Designing a nanobody against Regulator of nucleoside diphosphate kinase

The target is Regulator of nucleoside diphosphate kinase from Sphingobacteriaceae, possibly a single domain of it: MKTEQLVITKKEYDLLLNHLKLSSRLSDFNKNKLHNELKTAKVVSKQDLPEDAIVIDALVTIRDVESKQEFTFHLVAPEQANMKLNKLSVLAPIGIALLGYTSGALVDWEMPNGVKKFEVVKVGQVAPEKNEVA

The starting binder is a 118-residue nanobody: QVQLQESGGGLVQAGGSLRLSCAASGTIRNLFLMGWYRQAPGKERELVAGILIFDMLYYADSVKSRFTISRDNAKNTVYLQMNSLKPEDTAVYYCAARESTIRPRVYWGQGTQVTVSS

Co-folded model of the target and the binder:
């Protein structure tokens, strides 16, 4: 694991905490993962985030460690989700799994068909526009 | 590089059901979405249902609870079960596959007509 401690804003912290509290469909694996991450999370202002931290509005490239397939998508606030533009809500399962990680991190998340491992390949700040298109 | 073949469209009375199939062949990798769009006359294409990366599911509000999307990975085939059909569901339904890249390419099937009579 490339990072031991999530470094996130209060907005993301509250989002993850609320998801942990209210989701009836989280696996025991995912519940324990989120619980441990939030227990040790460092809550900072946006200015103090690492440049490559995955936060709302991040452009993220991840790699499935097993298949080596790479995926690029934009994590956005739920009201800005747009499948035509590869904009995923941060409340989607993969968004919940990735918030607070940085490039190089290895992230485990349990899917219905087993635990998947992803590597965070790149976290971009290149032209993420929530007001410009769509 | 990706070729999509739809089947299953047709004419059905309101309240009825229809099942669409989309078989994919060719080089299938790094897809953000595979699913179904529809286009009614004079309207833009809209995404109706999709299987996204990591098996996440999307449904347009107008069809959720009535439509179910599923996949048979062994056959590279995606299905759309359409129940409780309404006249406003009348459209050409297109299977689509979209790449998971910054500038995603979209591959389209030729479309299948669904007509729901009242």
């Amino acid at each position: 694991m490339k990072t031991e401690q999530l470094v996130i804003t209060k907005k993301e912290y509250d989002l993850l905490l609320n998801h942990l509290k209210l989701s009836s469909r989280l696996s025991d694996f995912n519940k324990n993962k989120l619980h441990n991450e939030l227990k040790t999370a460092k809550v900072v202002s946006k200015q103090d985030l690492p440049e490559d931290a995955i936060v709302i509005d991040a452009l993220v490239t991840i790699r499935d460690v097993e298949s080596k397939q790479e995926f690029t998508f934009h994590l956005v606030a739920p009201e800005q989700a747009n499948m035509k533009l590869n904009k995923l809500s941060v409340l989607a399962p993969i968004g919940i799994a990735l918030l607070g990680y940085t490039s190089g991190a290895l992230v485990d998340w349990e899917m219905p068909n087993g635990v998947k491992k992803f590597e965070v390949v790149k976290v971009g700040q290149v032209a993420p526009e929530k007001n410009e298109v769509a | 590089q990706v070729q999509l073949q739809e089947s299953g469209g047709g004419l059905v009375q309101a309240g009825g059901s229809l099942r669409l199939s989309c078989a994919a062949s060719g080089t299938i990798r790094n897809l953000f979405l595979m699913g179904w769009y529809r286009q009614a006359p004079g309207k833009e294409r809209e995404l109706v249902a999709g299987i996204l990366i990591f098996d996440m599911l999307y449904y347009a509000d107008s069809v959720k609870s009535r439509f179910t999307i599923s996949r048979d990975n062994a056959k590279n085939t995606v299905y759309l079960q359409m129940n409780s059909l309404k006249p406003e569901d009348t459209a050409v339904y297109y299977c689509a596959a979209r790449e998971s890249t910054i500038r995603p390419r979209v591959y389209w099937g030729q479309g299948t007509q669904v007509t729901v009579s009242s």

Each effect rests on a computer model's assessment of the interface, so structures and outcomes alike are computed, not measured. Residues are numbered sequentially along each chain, not by an antibody scheme.

The binder's CDR1 sets Phe32 against target Phe73, Met83, Asn86 and Leu88. From CDR2, Ile53, Phe54 and Met56 cover a hydrophobic surface that includes target Phe71, Phe73, Ile94, Met111 and Phe118. CDR3 forms hydrogen bonds with target Thr72, Met83 and Asn86. Each step makes one swap in the best design so far.

Problem 1. What does F32H, in CDR1, do to the starting design?

Solution. It is predicted to weaken binding. Binder Phe32 lies against target Phe73, Met83, Asn86 and Leu88, but the histidine variant cannot be placed reliably. A smaller, more polar ring probably suits this mostly greasy patch less well. Phe32 stays.

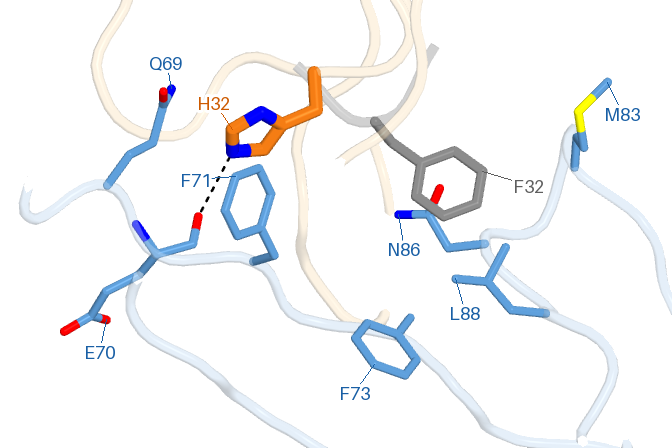
F32H with target Phe73, Met83, Asn86 and Leu88; in close-ups the old side chain is gray, the new one orange and the target's residues blue. These views use one predicted model apiece and draw its polar contacts as dashes; some don't hold up in repeat predictions, and the text doesn't count them.

Problem 2. How does I102E, in CDR3, fare?

Solution. Predicted affinity increases. Binder Ile102 only grazes target Leu59 and Thr72, whereas glutamate forms a salt bridge with target Lys122. Trading a little-used hydrophobic group for a charge pair is the likely benefit. This becomes the best design so far.

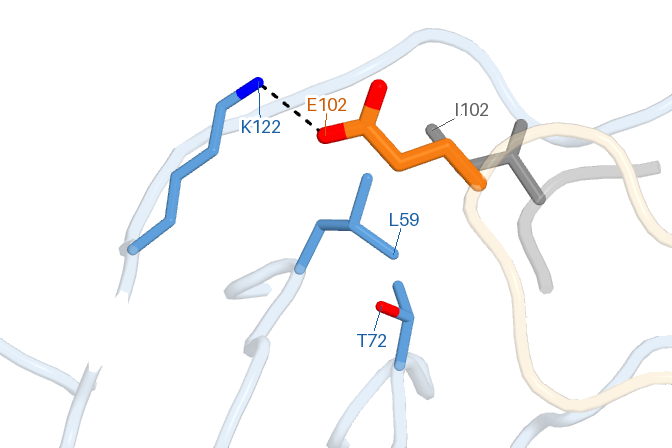
I102E with target Leu59, Thr72 and Lys122.

Problem 3. What follows from P104N, also in CDR3?

Solution. Predicted binding is much weaker. Binder Pro104 rests on target Asn86, and with asparagine no dependable arrangement emerges. Proline restricts the backbone, so it may hold CDR3 in a shape that fits the target. Pro104 is kept.

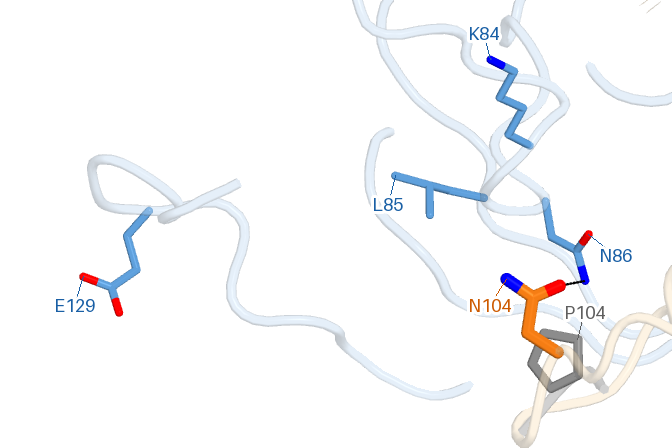
P104N with target Lys84, Leu85, Asn86 and Glu129.

Problem 4. What is the effect of F32L?

Solution. This variant is expected to be a far weaker binder. Binder Phe32 again meets target Phe73, Met83, Asn86 and Leu88, while the leucine complex is too uncertain to describe. Leucine is hydrophobic too, which suggests that the size and flat face of the ring also matter. The swap is dropped.

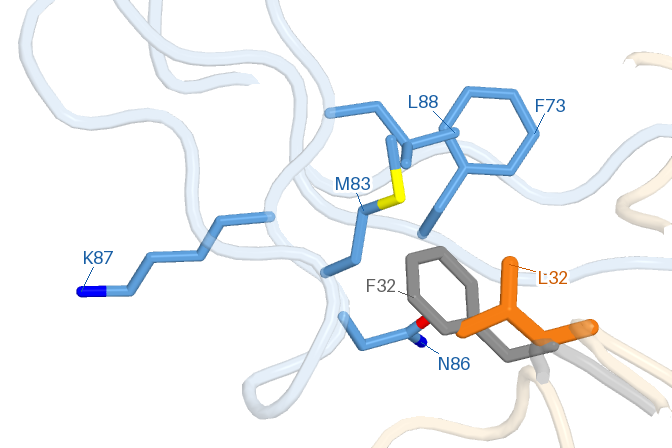
F32L with target Phe73, Met83, Asn86, Lys87 and Leu88.

Problem 5. How does I53L, in CDR2, compare?

Solution. Predicted binding is essentially unchanged. Binder Ile53 touches target Phe71, Phe73 and Leu88, and leucine keeps all but Phe71. The side chains are isomers, and this spot seems to accept either branching pattern. With nothing gained, Ile53 remains.

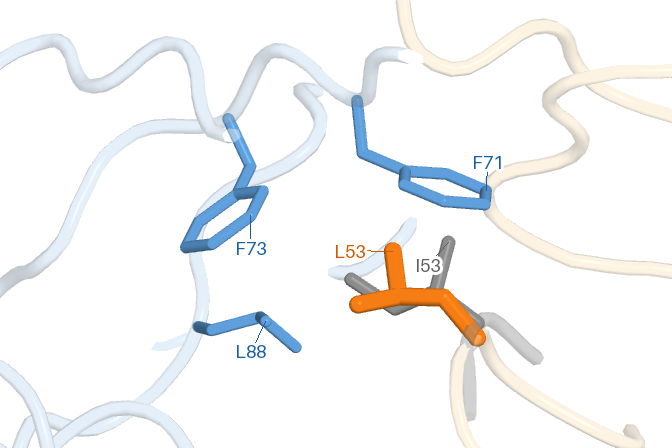
I53L with target Phe71, Phe73 and Leu88.

Problem 6. What happens with F32E?

Solution. The swap is predicted to diminish binding sharply, and the variant has no trustworthy placement. Glutamate would bring a charge to where the binder's ring meets target Phe73, Met83 and Leu88, and shedding water there is probably costly. Like histidine and leucine, it lacks a large nonpolar ring. Phe32 is retained.

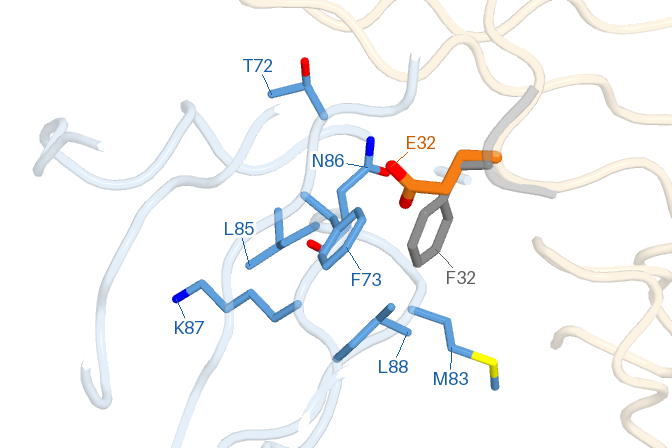
F32E, laid onto the earlier design's pose, with target Phe73, Met83, Asn86 and Leu88.

Problem 7. What does E102K do?

Solution. Predicted affinity decreases. Binder Glu102 pairs with target Lys122, whereas lysine would offer a like charge. Its contacts cannot be read with confidence, but the preference for glutamate over both isoleucine and lysine supports a role for the salt bridge. Glu102 stays.

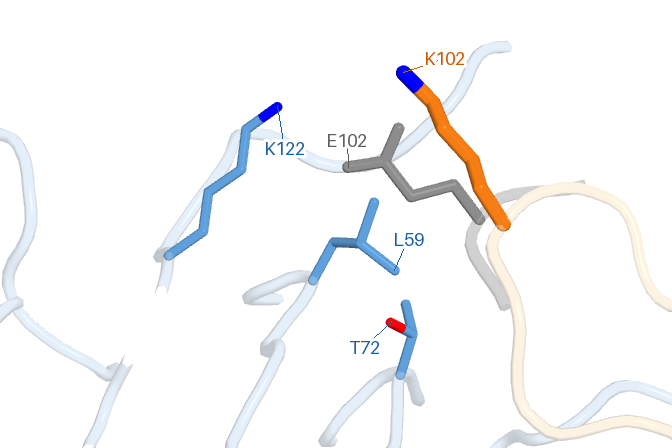
E102K with target Leu59, Thr72 and Lys122.

Problem 8. How does N30Q, in CDR1, turn out?

Solution. Predicted affinity is about the same. Binder Asn30 brushes target Gln69 and Glu70, and glutamine brushes only Glu70. At the rim of the interface, lengthening an amide side chain apparently matters little. The design keeps Asn30.

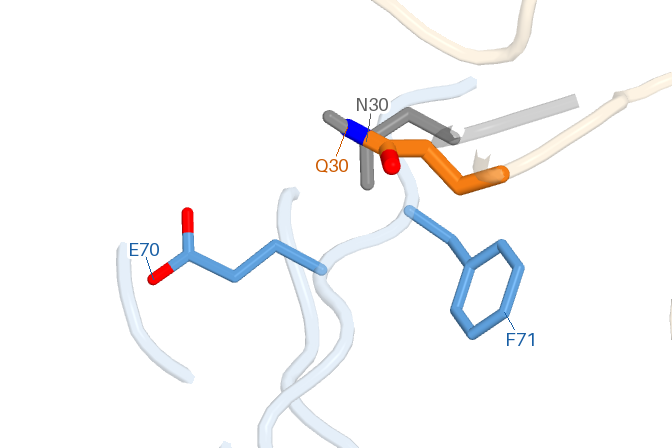
N30Q with target Glu70 and Phe71.

Problem 9. What comes of E99L, in CDR3?

Solution. It is predicted to weaken binding greatly. Binder Glu99 hydrogen-bonds to target Asn86 through its backbone, and the leucine variant finds no convincing fit. Leucine has the same backbone groups, so that contact does not explain the loss. The glutamate may help shape the loop, and it is kept.

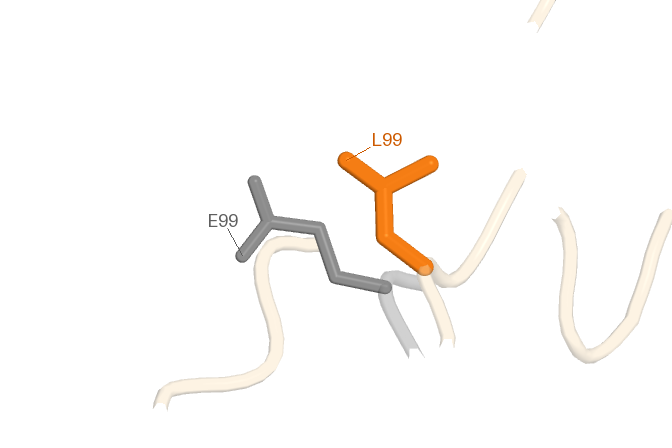
E99L, with no target residue close enough to be drawn.

Problem 10. What is the result of P104H?

Solution. Predicted affinity falls steeply. Binder Pro104 sits against target Asn86, while the position of the histidine variant is unresolved. Asparagine and histidine both free the backbone and add polarity, so proline's rigid, compact ring is plausibly what counts. Pro104 remains.

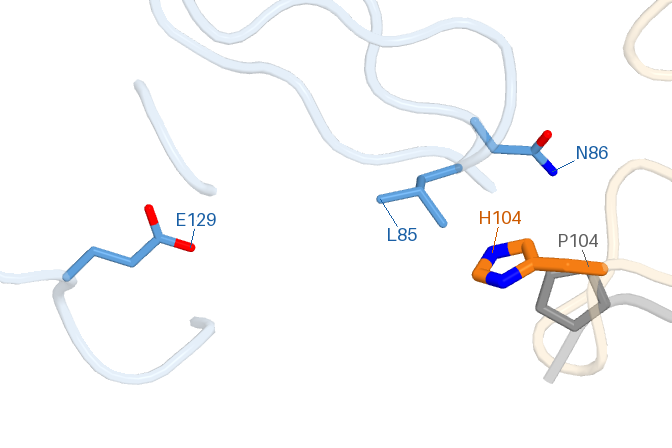
P104H with target Leu85, Asn86 and Glu129.

Problem 11. How does R103Y, in CDR3, affect the design?

Solution. Predicted binding holds roughly level. Neither arginine nor tyrosine at binder position 103 keeps a consistent contact with the target, which probably explains why such different chemistry is tolerated. Arg103 is left in place.

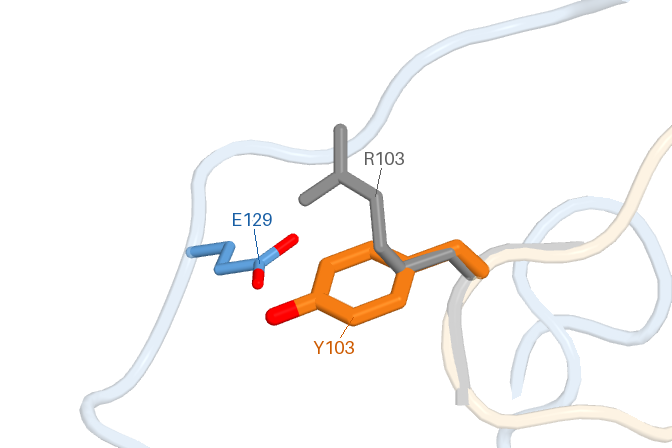
R103Y with target Glu129.

Problem 12. What does F54G, in CDR2, do?

Solution. The variant is expected to be a much weaker binder. Binder Phe54 nestles among target Ile62, Phe71, Ile94, Met111 and Phe118, and with glycine no reliable complex is predicted. Removing the side chain presumably leaves this hydrophobic pocket empty and may loosen the loop. The swap is not kept.

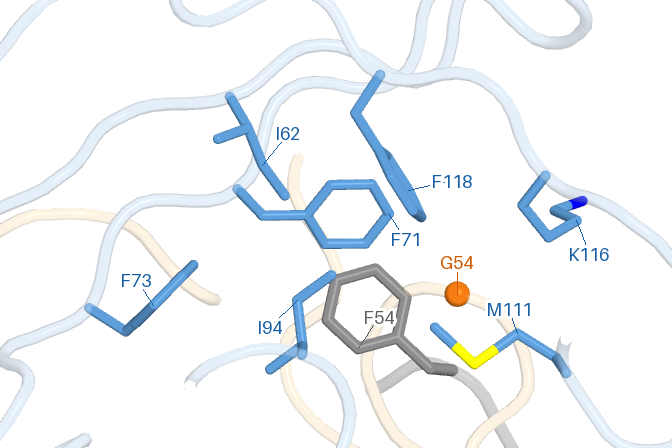
F54G with target Ile62, Phe71, Ile94, Met111 and Phe118.

Problem 13. How does T101Y, in CDR3, fare?

Solution. Predicted binding is far weaker. In the best design so far, binder Thr101 only skims target Thr72 and Asn86, and the tyrosine variant's placement is uncertain. Such light contacts do not account for the drop, though a bulky ring may not fit between those residues. Thr101 stays.

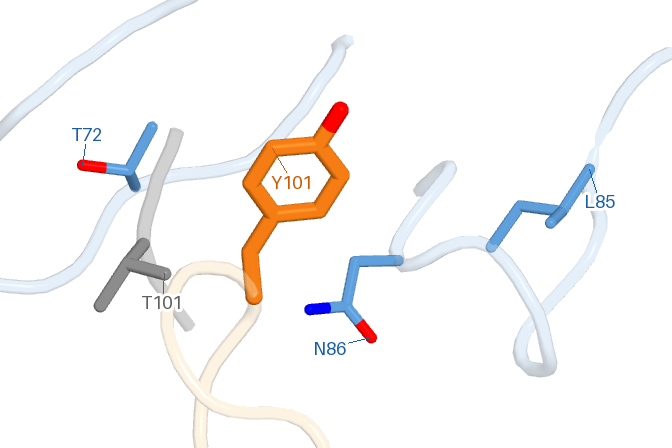
T101Y with target Thr72, Leu85 and Asn86.

Problem 14. What is the effect of F54Y?

Solution. It is predicted to boost binding greatly. Like phenylalanine, binder Tyr54 lies against target Phe71, Ile94, Met111 and Phe118. It gives up target Ile62, but reaches Lys116 and both touches and hydrogen-bonds to Asp64. The likely advantage is a ring that still fills the pocket while its hydroxyl meets a polar partner at the edge.

Elsewhere, the backbone of binder Asn30 gains a hydrogen bond to target Gln69, binder Asp55 meets target Asn113, and binder Met56 meets target Ile94. Binder Ile53 loses target Leu88. These shifts may contribute too. This is now the best design so far.

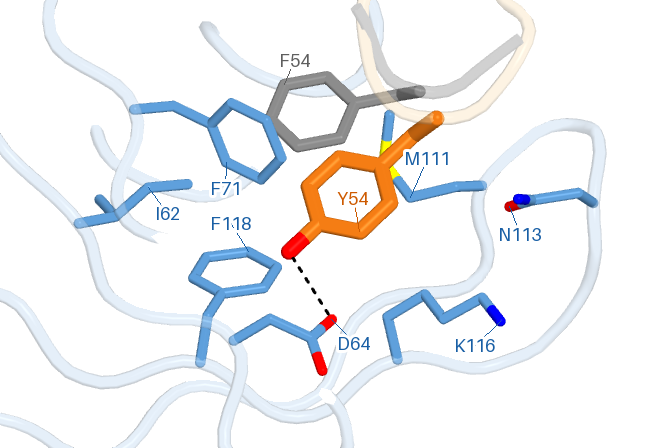
F54Y with target Asp64, Phe71, Met111, Lys116 and Phe118.

Problem 15. What happens with V106T, in CDR3?

Solution. The swap is predicted to strengthen binding. Neither valine nor the similarly shaped but more polar threonine makes a lasting target contact, although binder framework residue Leu47 now touches target Lys84. The contacts offer no clear explanation, and the effect may be indirect. Thr106 is carried forward.

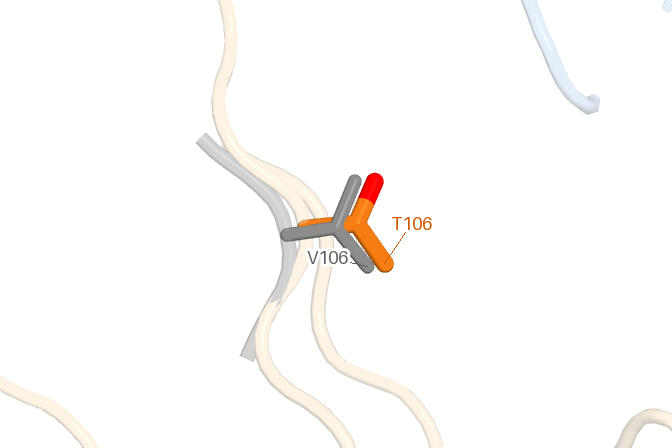
V106T, with no target residue close enough to be drawn.

Problem 16. What follows from Y54E?

Solution. Predicted affinity decreases. Binder Glu54 touches target Phe118 and hydrogen-bonds to target Asn113, but loses tyrosine's other packing and its hydrogen bond to target Asp64. It also puts a negative charge near that aspartate, so repulsion and a poorly filled pocket probably both count.

Binder Asn30 trades its bond to target Gln69 for contact with target Glu70, binder Ile53 gains target Ile94, and binder Leu47 loses target Lys84. Tyr54 is retained.

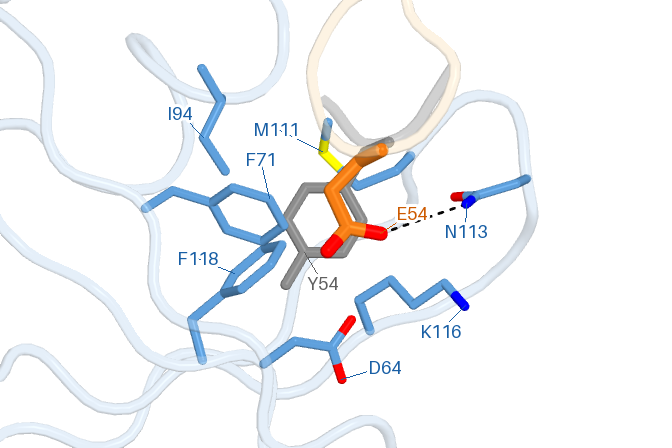
Y54E with target Asp64, Phe71, Asn113 and Phe118.

The best design overall carries I102E, F54Y and V106T. Its interface is confidently modelled, and its predicted binding is much stronger than that of the start: QVQLQESGGGLVQAGGSLRLSCAASGTIRNLFLMGWYRQAPGKERELVAGILIYDMLYYADSVKSRFTISRDNAKNTVYLQMNSLKPEDTAVYYCAARESTERPRTYWGQGTQVTVSS

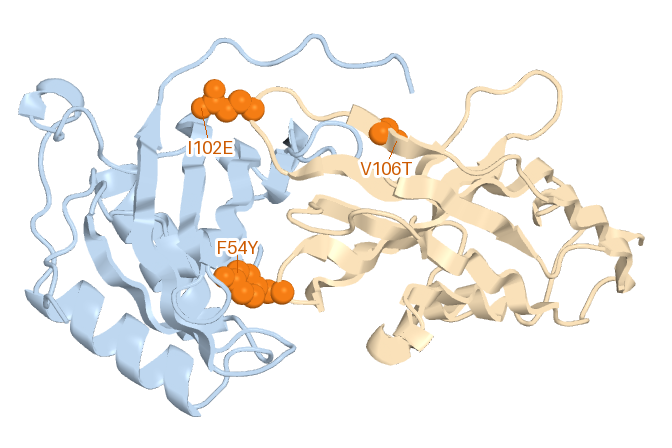
The whole final complex, with the target pale blue, the binder pale orange and the side chains that differ from the start as orange spheres.

Against this target, the predictions favor aromatic rings at binder positions 32 and 54. Phenylalanine suits position 32, against target Phe73, Met83 and Leu88. Tyrosine suits position 54, where it can fill the pocket of target Phe71, Ile94, Met111 and Phe118 and bond to Asp64. Between these patches, binder position 53 accepts isoleucine or leucine.

In CDR3, the predictions favor glutamate at 102, facing target Lys122, along with Glu99, Thr101, Pro104 and, for unclear reasons, Thr106. The loop's modelled hydrogen bonds run from binder Ser100 to target Thr72, from binder Arg98 to target Lys84 and Asn86, and from binder Glu99 to target Asn86, though Arg98 and Ser100 are never swapped. Binder positions 30 and 103 tolerate the swaps tried.

The predictions argue against smaller or acidic side chains at binder positions 32 and 54, a positive charge at 102, leucine at 99, a bulky ring at 101 and giving up the proline at 104.